# Exploring a minibinder for a Uma2 family endonuclease

A phenylalanine on a β-strand offers a binder both an aromatic ring to lean on and a backbone to pair with. It marks the site on this target, a Uma2 family endonuclease from Cyanophyceae.

Target sequence: MNLAPDFVIEIRSKNDSLAKLKAKMEEYISNGVQLGWLIDSKNQQAFVYRRDGSITQYPATAILSGEDVVPGFNLLLTKLL

Starting binder, 80 residues: MKKTKLIEAFPDEDDDGGTYKIEYEDPNGKPLVFIVDKDMDKDTIADLVKQAYGKDAERVEVEKDEDKDKLLIWVEYDDQ

Here is the predicted structure of the unmutated complex.
């Protein structure tokens, strides 16, 4: 990929470590991704990474918003977790 | 005018197996990436893509091609 996408969702597979995926998300942000979601199905949680460097952790009951990056996109985590 | 777009998603090279990487642009040209578990239900994947594609996507269908290790994703959308 020659350009960073605006938005990324990473849904953790059984074989991936959380630490590896967190590092992957930080690299996406440093390359210009505006909003990234890391969905940790193994530990029933999610992390939202934003271009400003903030990281917010959410429980499996949360609704994740696409914010101004993917307007109107709202993900109810219970549909995945 | 209604159109159908085919997206082929392959395993993500950065993972140790177990995921497909879906790369596409929404109708406004916004590049999106969804990295999904290979075991995720195909109807759940279709719903995610449809919801992120927005109101212009009338229908999304997903098929898993396990023999070729890829996803086939058809997006029916209005180009007008």

All structures and outcomes here are computed predictions, untested by experiment.

Initially, the binder's third strand pairs with target Phe7, Ile9 and Ile11, its helix rests against target Phe73 and Leu75, and an acidic loop meets target Lys20 and Lys24. Each design alters the parent sequence, the best binder so far. Residues are the binder's unless marked as the target's.

## Lys30→Ala + Leu32→Met + Asp47→Met + Gln51→Phe

Is this design predicted to hold the target as well as before? No, it holds less well.

Met32 on the third strand adds target Val70, and helical Met47 reaches target Leu75 and Lys79. However, positions 30 and 51 lose hydrogen bonds to the target backbone, which may outweigh the added packing.

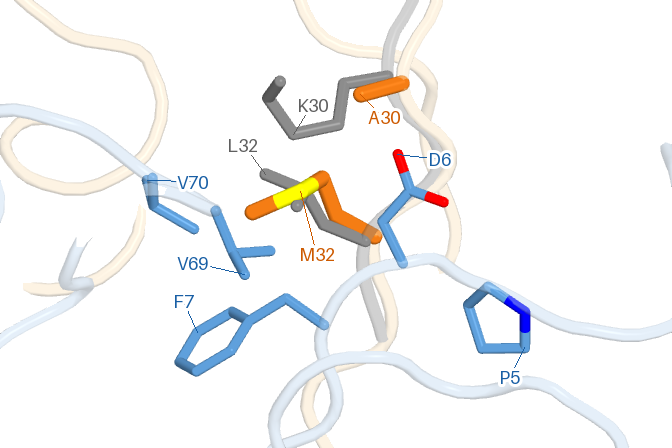
Leu32→Met + Lys30→Ala near target Asp6, Phe7 and Val70, with old side chains gray, new ones orange and target residues blue. Dashes in these pictures mark polar contacts in a single prediction; the discussion ignores those that don't recur across predictions.

## Glu23→Val

Does Glu23→Val make a better predicted binder? No, a far worse one.

Glu23, on the second strand, has no lasting target contact, yet with valine the complex cannot be modelled reliably. The contacts do not explain this.

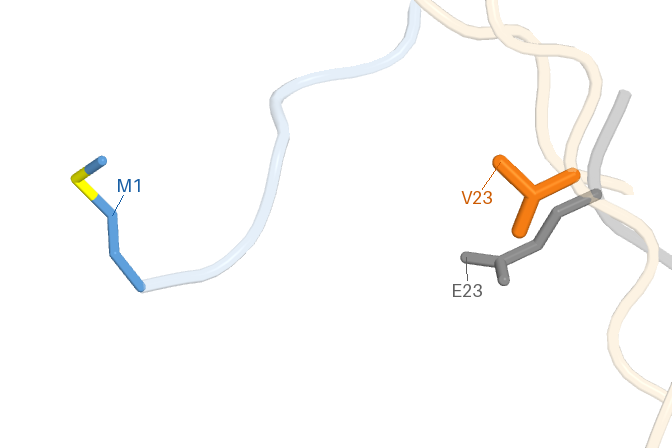
Glu23→Val with target Met1.

## Asp47→Tyr

Is predicted binding worse or better with Asp47→Tyr? Worse.

Unlike aspartate, tyrosine reaches from the helix to target Leu75 and Lys79 and hydrogen-bonds to the backbone of target Leu76. Meanwhile, loop residue Asp14 releases target Lys20 and Lys24, possibly costing more than the ring gains.

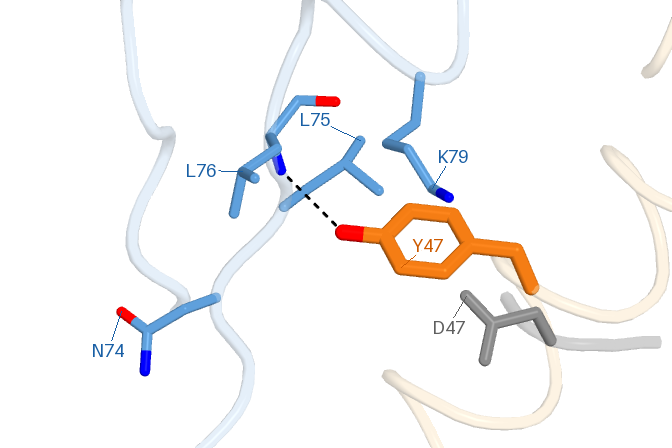
Asp47→Tyr beside target Leu75, Leu76 and Lys79.

## Asp12→Pro + Thr19→Val + Leu32→Phe + Asp39→Gln

How do these replacements alter the modelled interaction? It is greatly diminished.

Phe32 adds target Val70, but Pro12 removes a salt bridge to target Lys24, and Asp14 loses both target lysines. Val19 and Gln39 shed marginal contacts. A disturbed acidic loop is one plausible cause.

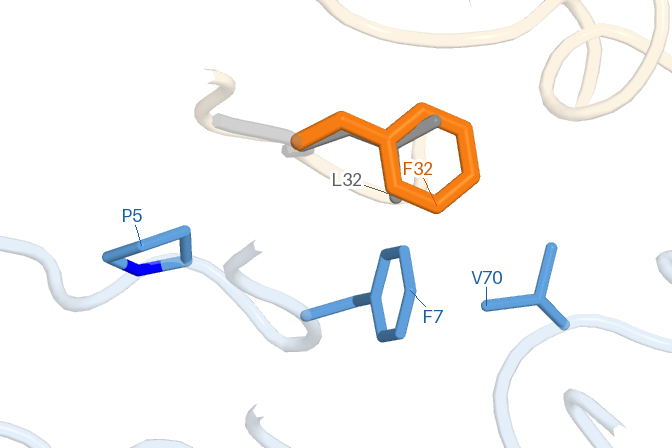
Leu32→Phe near target Phe7 and Val70.

## Gly17→Met + Gln51→Pro

Would this pair leave predicted binding unaffected? No, it would drop sharply.

Met17 in the loop touches target Asp16, while Asp14 loses its lysine contacts. Pro51 still meets target Phe73 but gives up the hydrogen bond to target Asn74. Lacking a backbone NH, proline may also distort the helix.

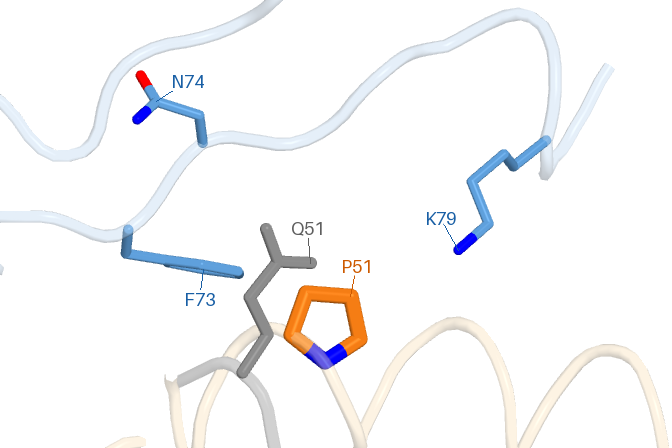
Gln51→Pro beside target Phe73 and Asn74.

## Asp15→Asn + Lys30→Gly + Phe34→Leu + Val36→Arg

Is this combination deleterious to predicted binding? Yes, severely.

No dependable bound arrangement emerges. In the parent sequence, Asp15 pairs with target Lys24, Lys30 meets target Asp6 and Val69, and Phe34 and Val36 cover hydrophobic target residues. Arginine may suit the surface at target Ile11 poorly, though its effect is not isolated.

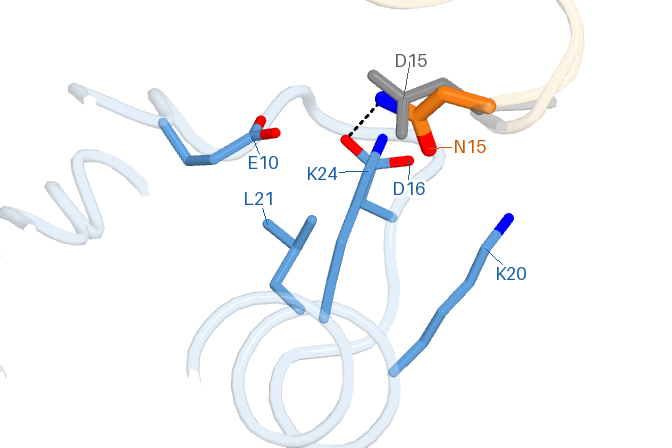
Asp15→Asn with target Glu10, Asp16 and Lys24.

## Leu48→Met + Ala52→Leu

Is this design expected to grip the target as well as before? No, less well.

Both helix positions reach further, Met48 adding target Leu80 and Leu52 adding target Phe7. Yet Phe34 loses target Phe7 and Phe73, suggesting that the extra bulk displaces existing packing.

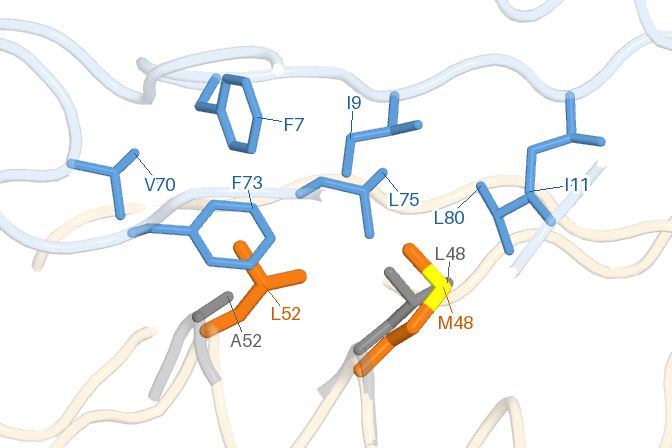
Leu48→Met + Ala52→Leu among target Phe7, Phe73, Leu75 and Leu80.

## Pro31→Arg

Does Pro31→Arg make a better predicted binder? Yes, it does.

Proline already pairs with the backbone of target Asp6. Arginine keeps that bond and adds hydrogen bonds to target Leu3, Asp6 and Phe7. Its backbone NH probably improves strand pairing, and its charge suits the nearby aspartate. Although the binder's Asp16 loses its salt bridge to target Lys20, Arg31 enters the parent sequence.

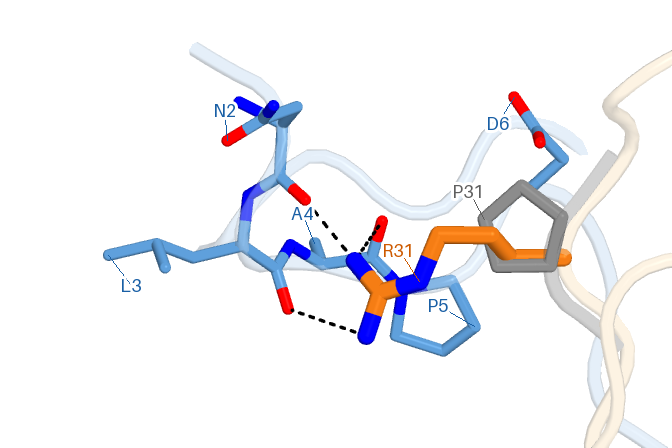
Pro31→Arg near target Leu3, Pro5 and Asp6.

## Leu32→Ile + Gln51→Asn

Is computed binding worse or better with this pair? Neither; it is about the same.

Ile32 retains target Phe7 but not Val70, and Asn51 retains target Phe73. These conservative replacements seem to preserve the main packing, and they are not adopted.

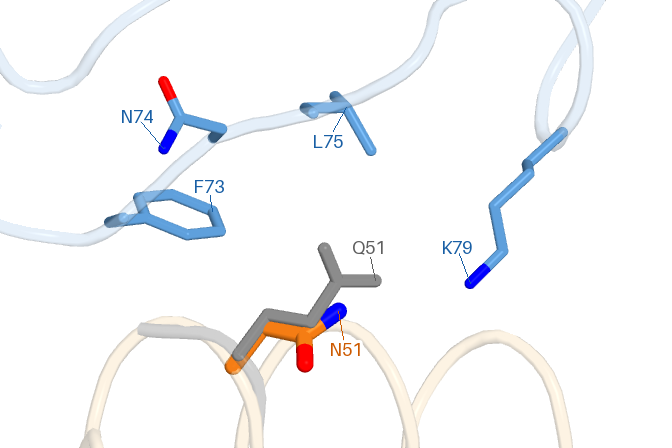
Gln51→Asn beside target Phe73 and Asn74.

## Gly29→Pro + Ala52→Val

What do these replacements do to the predicted interaction? They weaken it greatly.

Pro29 loses a faint contact with target Asp6, while Val52 still meets target Phe73. The binder shifts, gaining some contacts but breaking the salt bridge from Asp12 to target Lys24. A constrained strand or a crowded helix could be responsible.

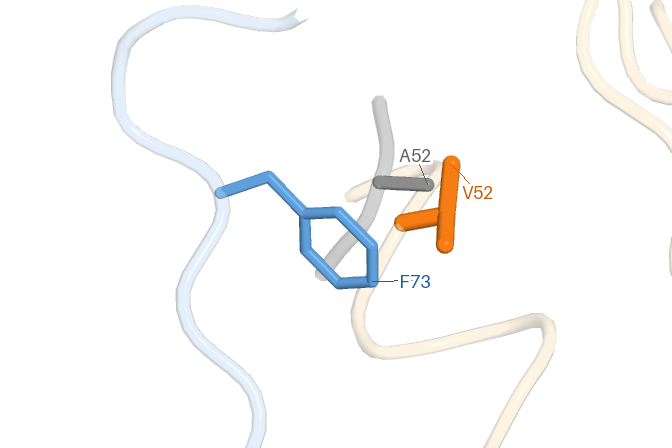
Ala52→Val against target Phe73.

## Val33→Tyr + Met40→Asp

Is it true that this pair leaves modelled binding unaffected? No, it drops.

Tyr33 reproduces valine's strand contacts, whereas Asp40 in a loop only grazes target Ile11, which methionine covers. Trading a hydrophobic partner for a charge there is the likelier cost.

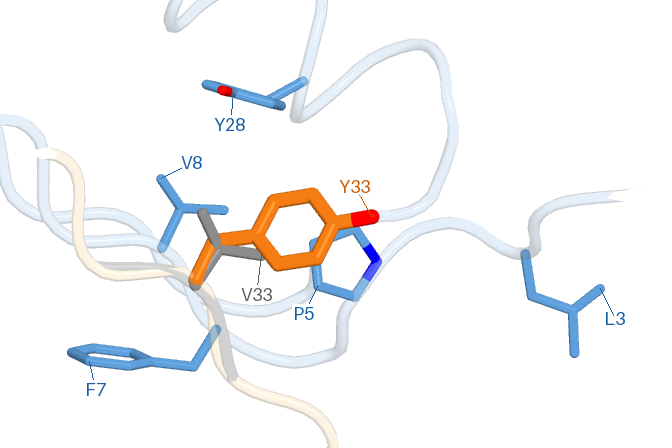
Val33→Tyr near target Pro5, Phe7 and Val8.

## Lys30→Ile + Phe34→Ile

Is this pair deleterious to predicted binding? No, it is advantageous.

Position 30 moves from target Asp6 to target Val70, a natural partner for isoleucine. Ile34 keeps target Ile9 but gives up target Phe7. Since β-branched residues favor strands, they may steady the pairing edge. Both join the parent sequence, their separate contributions unknown.

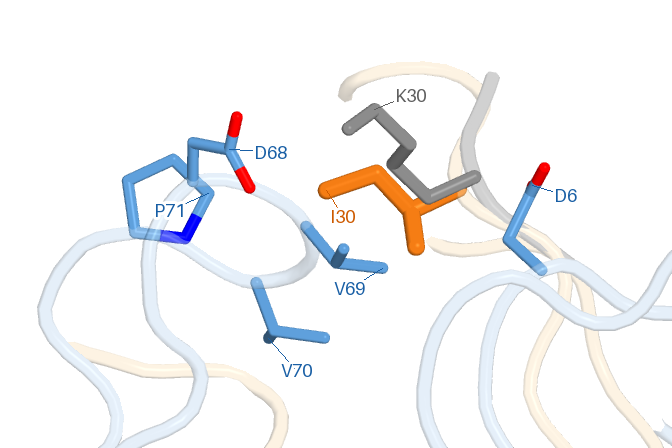
Lys30→Ile near target Asp6, Val69 and Val70.

## Leu32→Val + Tyr53→Ala

Does this design hold the target as well as before in the prediction? No, its hold is weaker.

Val32 still touches target Phe7, and helix position 53 has no persistent target contact with either side chain. Ile30 slips from target Val70 to Asp6, hinting at an indirect effect.

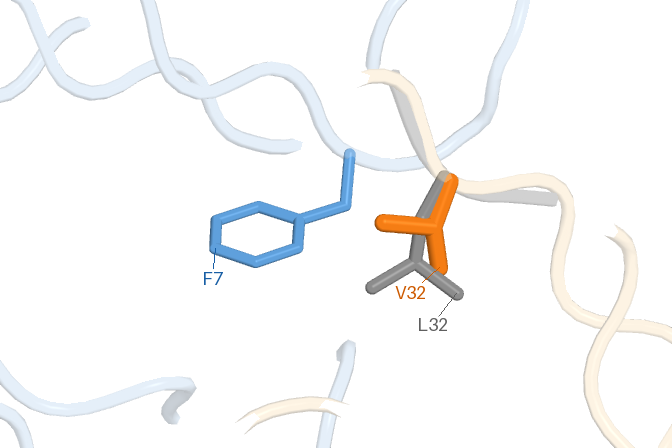
Leu32→Val beside target Phe7.

## Gly18→Glu

Is Gly18→Glu expected to make a better binder? No, it is essentially no different.

Glycine merely brushes target Ser13, while glutamate lies against target Asn15 and hydrogen-bonds to it. Such loop contacts may gain little over bonding with water. The parent sequence stands.

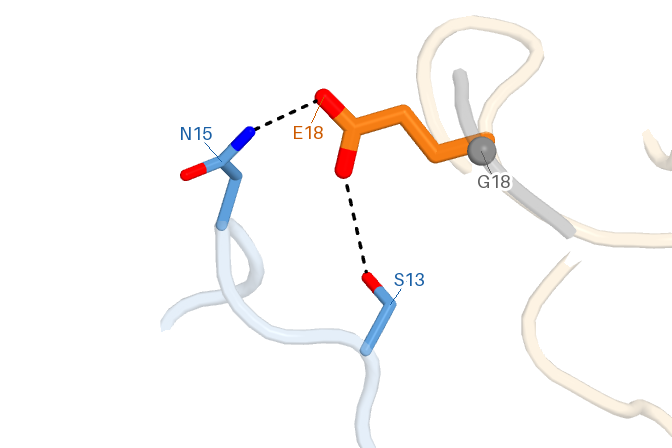
Gly18→Glu near target Ser13 and Asn15.

## Tyr53→Ala

Is predicted binding worse or better with Tyr53→Ala alone? Worse.

Neither residue steadily contacts the target, yet Ile30 again trades target Val70 for Asp6. This replacement could therefore account for the earlier decline alongside Leu32→Val. Perhaps the ring supports the binder's own fold.

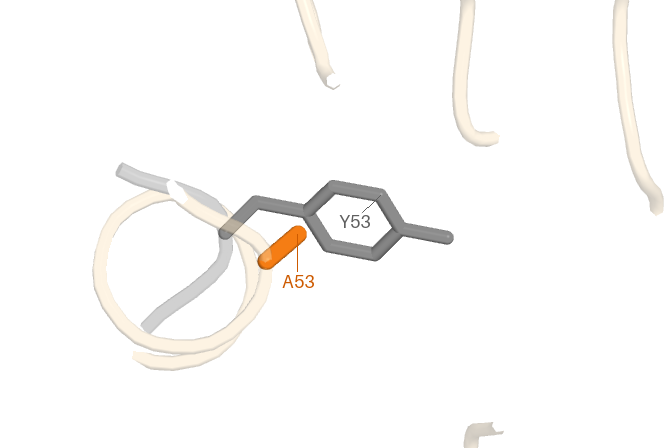
Tyr53→Ala, with no target residue close enough to show.

## Asp15→Ala + Ile30→Met + Ile35→Arg + Ala52→Ser

How does this combination change the computed interaction? It is much diminished.

Arg35 gains a salt bridge to target Glu10, but sits near positively charged target Lys24 and loses the backbone bond to target Ile11. Met30 leaves target Val70, Ala15 disengages, and Ser52 puts a polar group against target Phe73. Frayed strand pairing may be one of several costs.

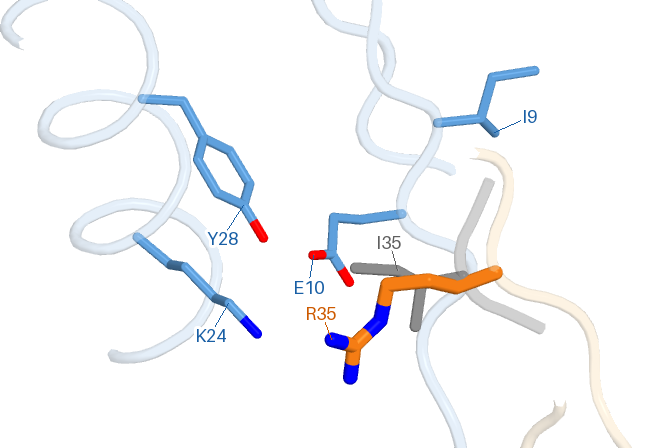
Ile35→Arg among target Ile9, Glu10 and Lys24.

## Asp16→Asn

Would Asp16→Asn leave predicted binding unaffected? Yes, essentially.

In the current parent sequence this loop aspartate has no stable partner. Asparagine hydrogen-bonds to the backbone of target Asn15, apparently to little benefit, and is not kept.

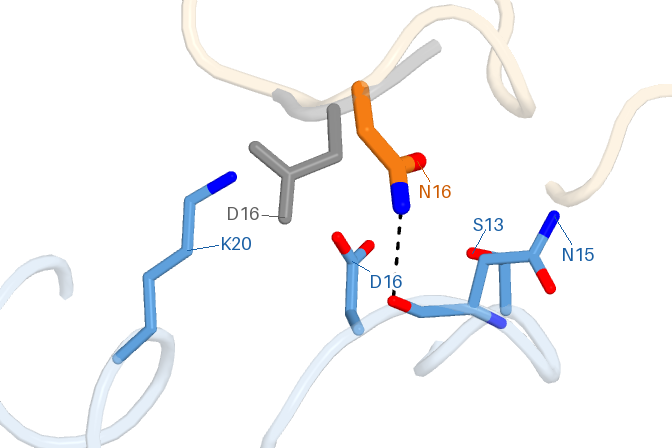
Asp16→Asn near target Asn15, Asp16 and Lys20.

## Leu6→Tyr + Gly18→Glu + Thr19→Ser + Ile35→Val

Are these replacements harmful to modelled binding? No, they are beneficial.

Val35 preserves the backbone bonds to target Ile9 and Ile11. Tyr6, on the first strand, makes no regular target contact, and Ser19 only skims target Ser13. Glu18 engages target Asn15, but is neutral alone, so the contacts leave the gain unexplained. All four enter the parent sequence.

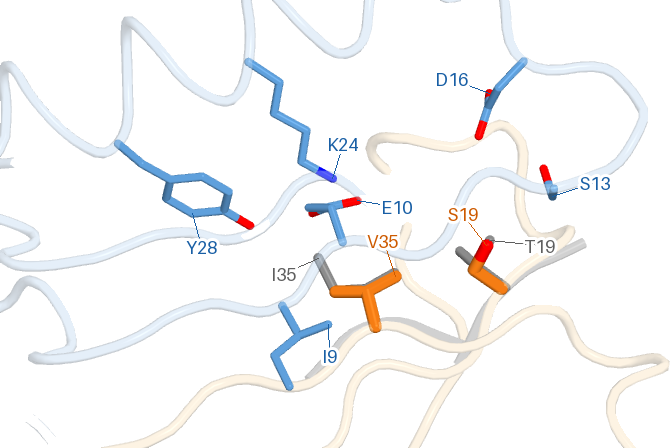
Ile35→Val + Thr19→Ser near target Ile9, Glu10 and Ser13.

## Asp26→Asn

Is the Asp26→Asn design predicted to hold on as well as before? Yes, about as well.

This second-strand position goes from no consistent contact to a glancing one with target Val70. Ile30 moves from that valine to target Asp6, and Glu18 adds a hydrogen bond to target Ser13. The replacement is not retained.

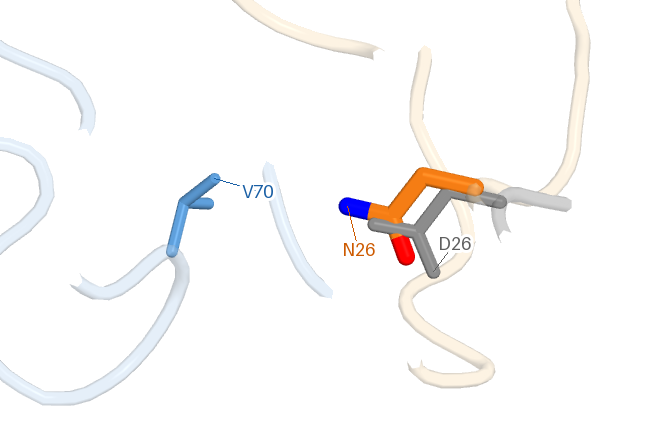
Asp26→Asn near target Val70.

## What this target wants from a binder

The best design carries Leu6→Tyr + Gly18→Glu + Thr19→Ser + Lys30→Ile + Pro31→Arg + Phe34→Ile + Ile35→Val. Its predicted binding is far better than the starting binder's, and its interface is modelled with confidence.

Final sequence: MKKTKYIEAFPDEDDDGESYKIEYEDPNGIRLVIVVDKDMDKDTIADLVKQAYGKDAERVEVEKDEDKDKLLIWVEYDDQ

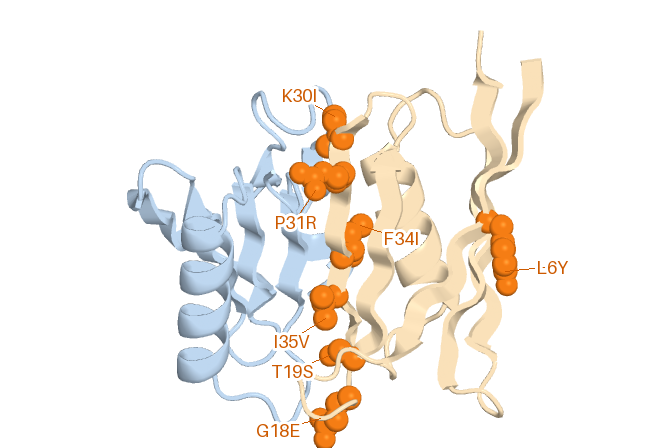
The final complex, with the target pale blue, the binder pale orange and side chains that differ from the start as orange spheres.

The predictions favor a strand whose positions 31, 33 and 35 pair with the target backbone from Asp6 to Ile11. Arginine suits position 31, where it also forms a salt bridge with target Asp6 in the final complex. Aliphatic side chains suit its neighbors: Ile30 against target Val70, Leu32 against target Phe7, Ile34 against target Ile9, and valines at 33 and 35.

Around that strand, they favor keeping hydrophobic Met40 on target Ile11 and Leu48 on target Leu75, an amide at 51 and a small alanine at 52 by target Phe73, and aspartates at 12, 14 and 15 facing target Lys24. Glu23 and Tyr53 are worth preserving despite lacking steady target contacts.

They disfavor tyrosine at 47 and, on evidence from combined replacements only, proline at 12, 29 or 51, arginine at 35 or 36, aspartate at 40, and larger residues at 52. Extra contacts alone do not reliably improve predicted binding, especially when existing ones are lost in exchange.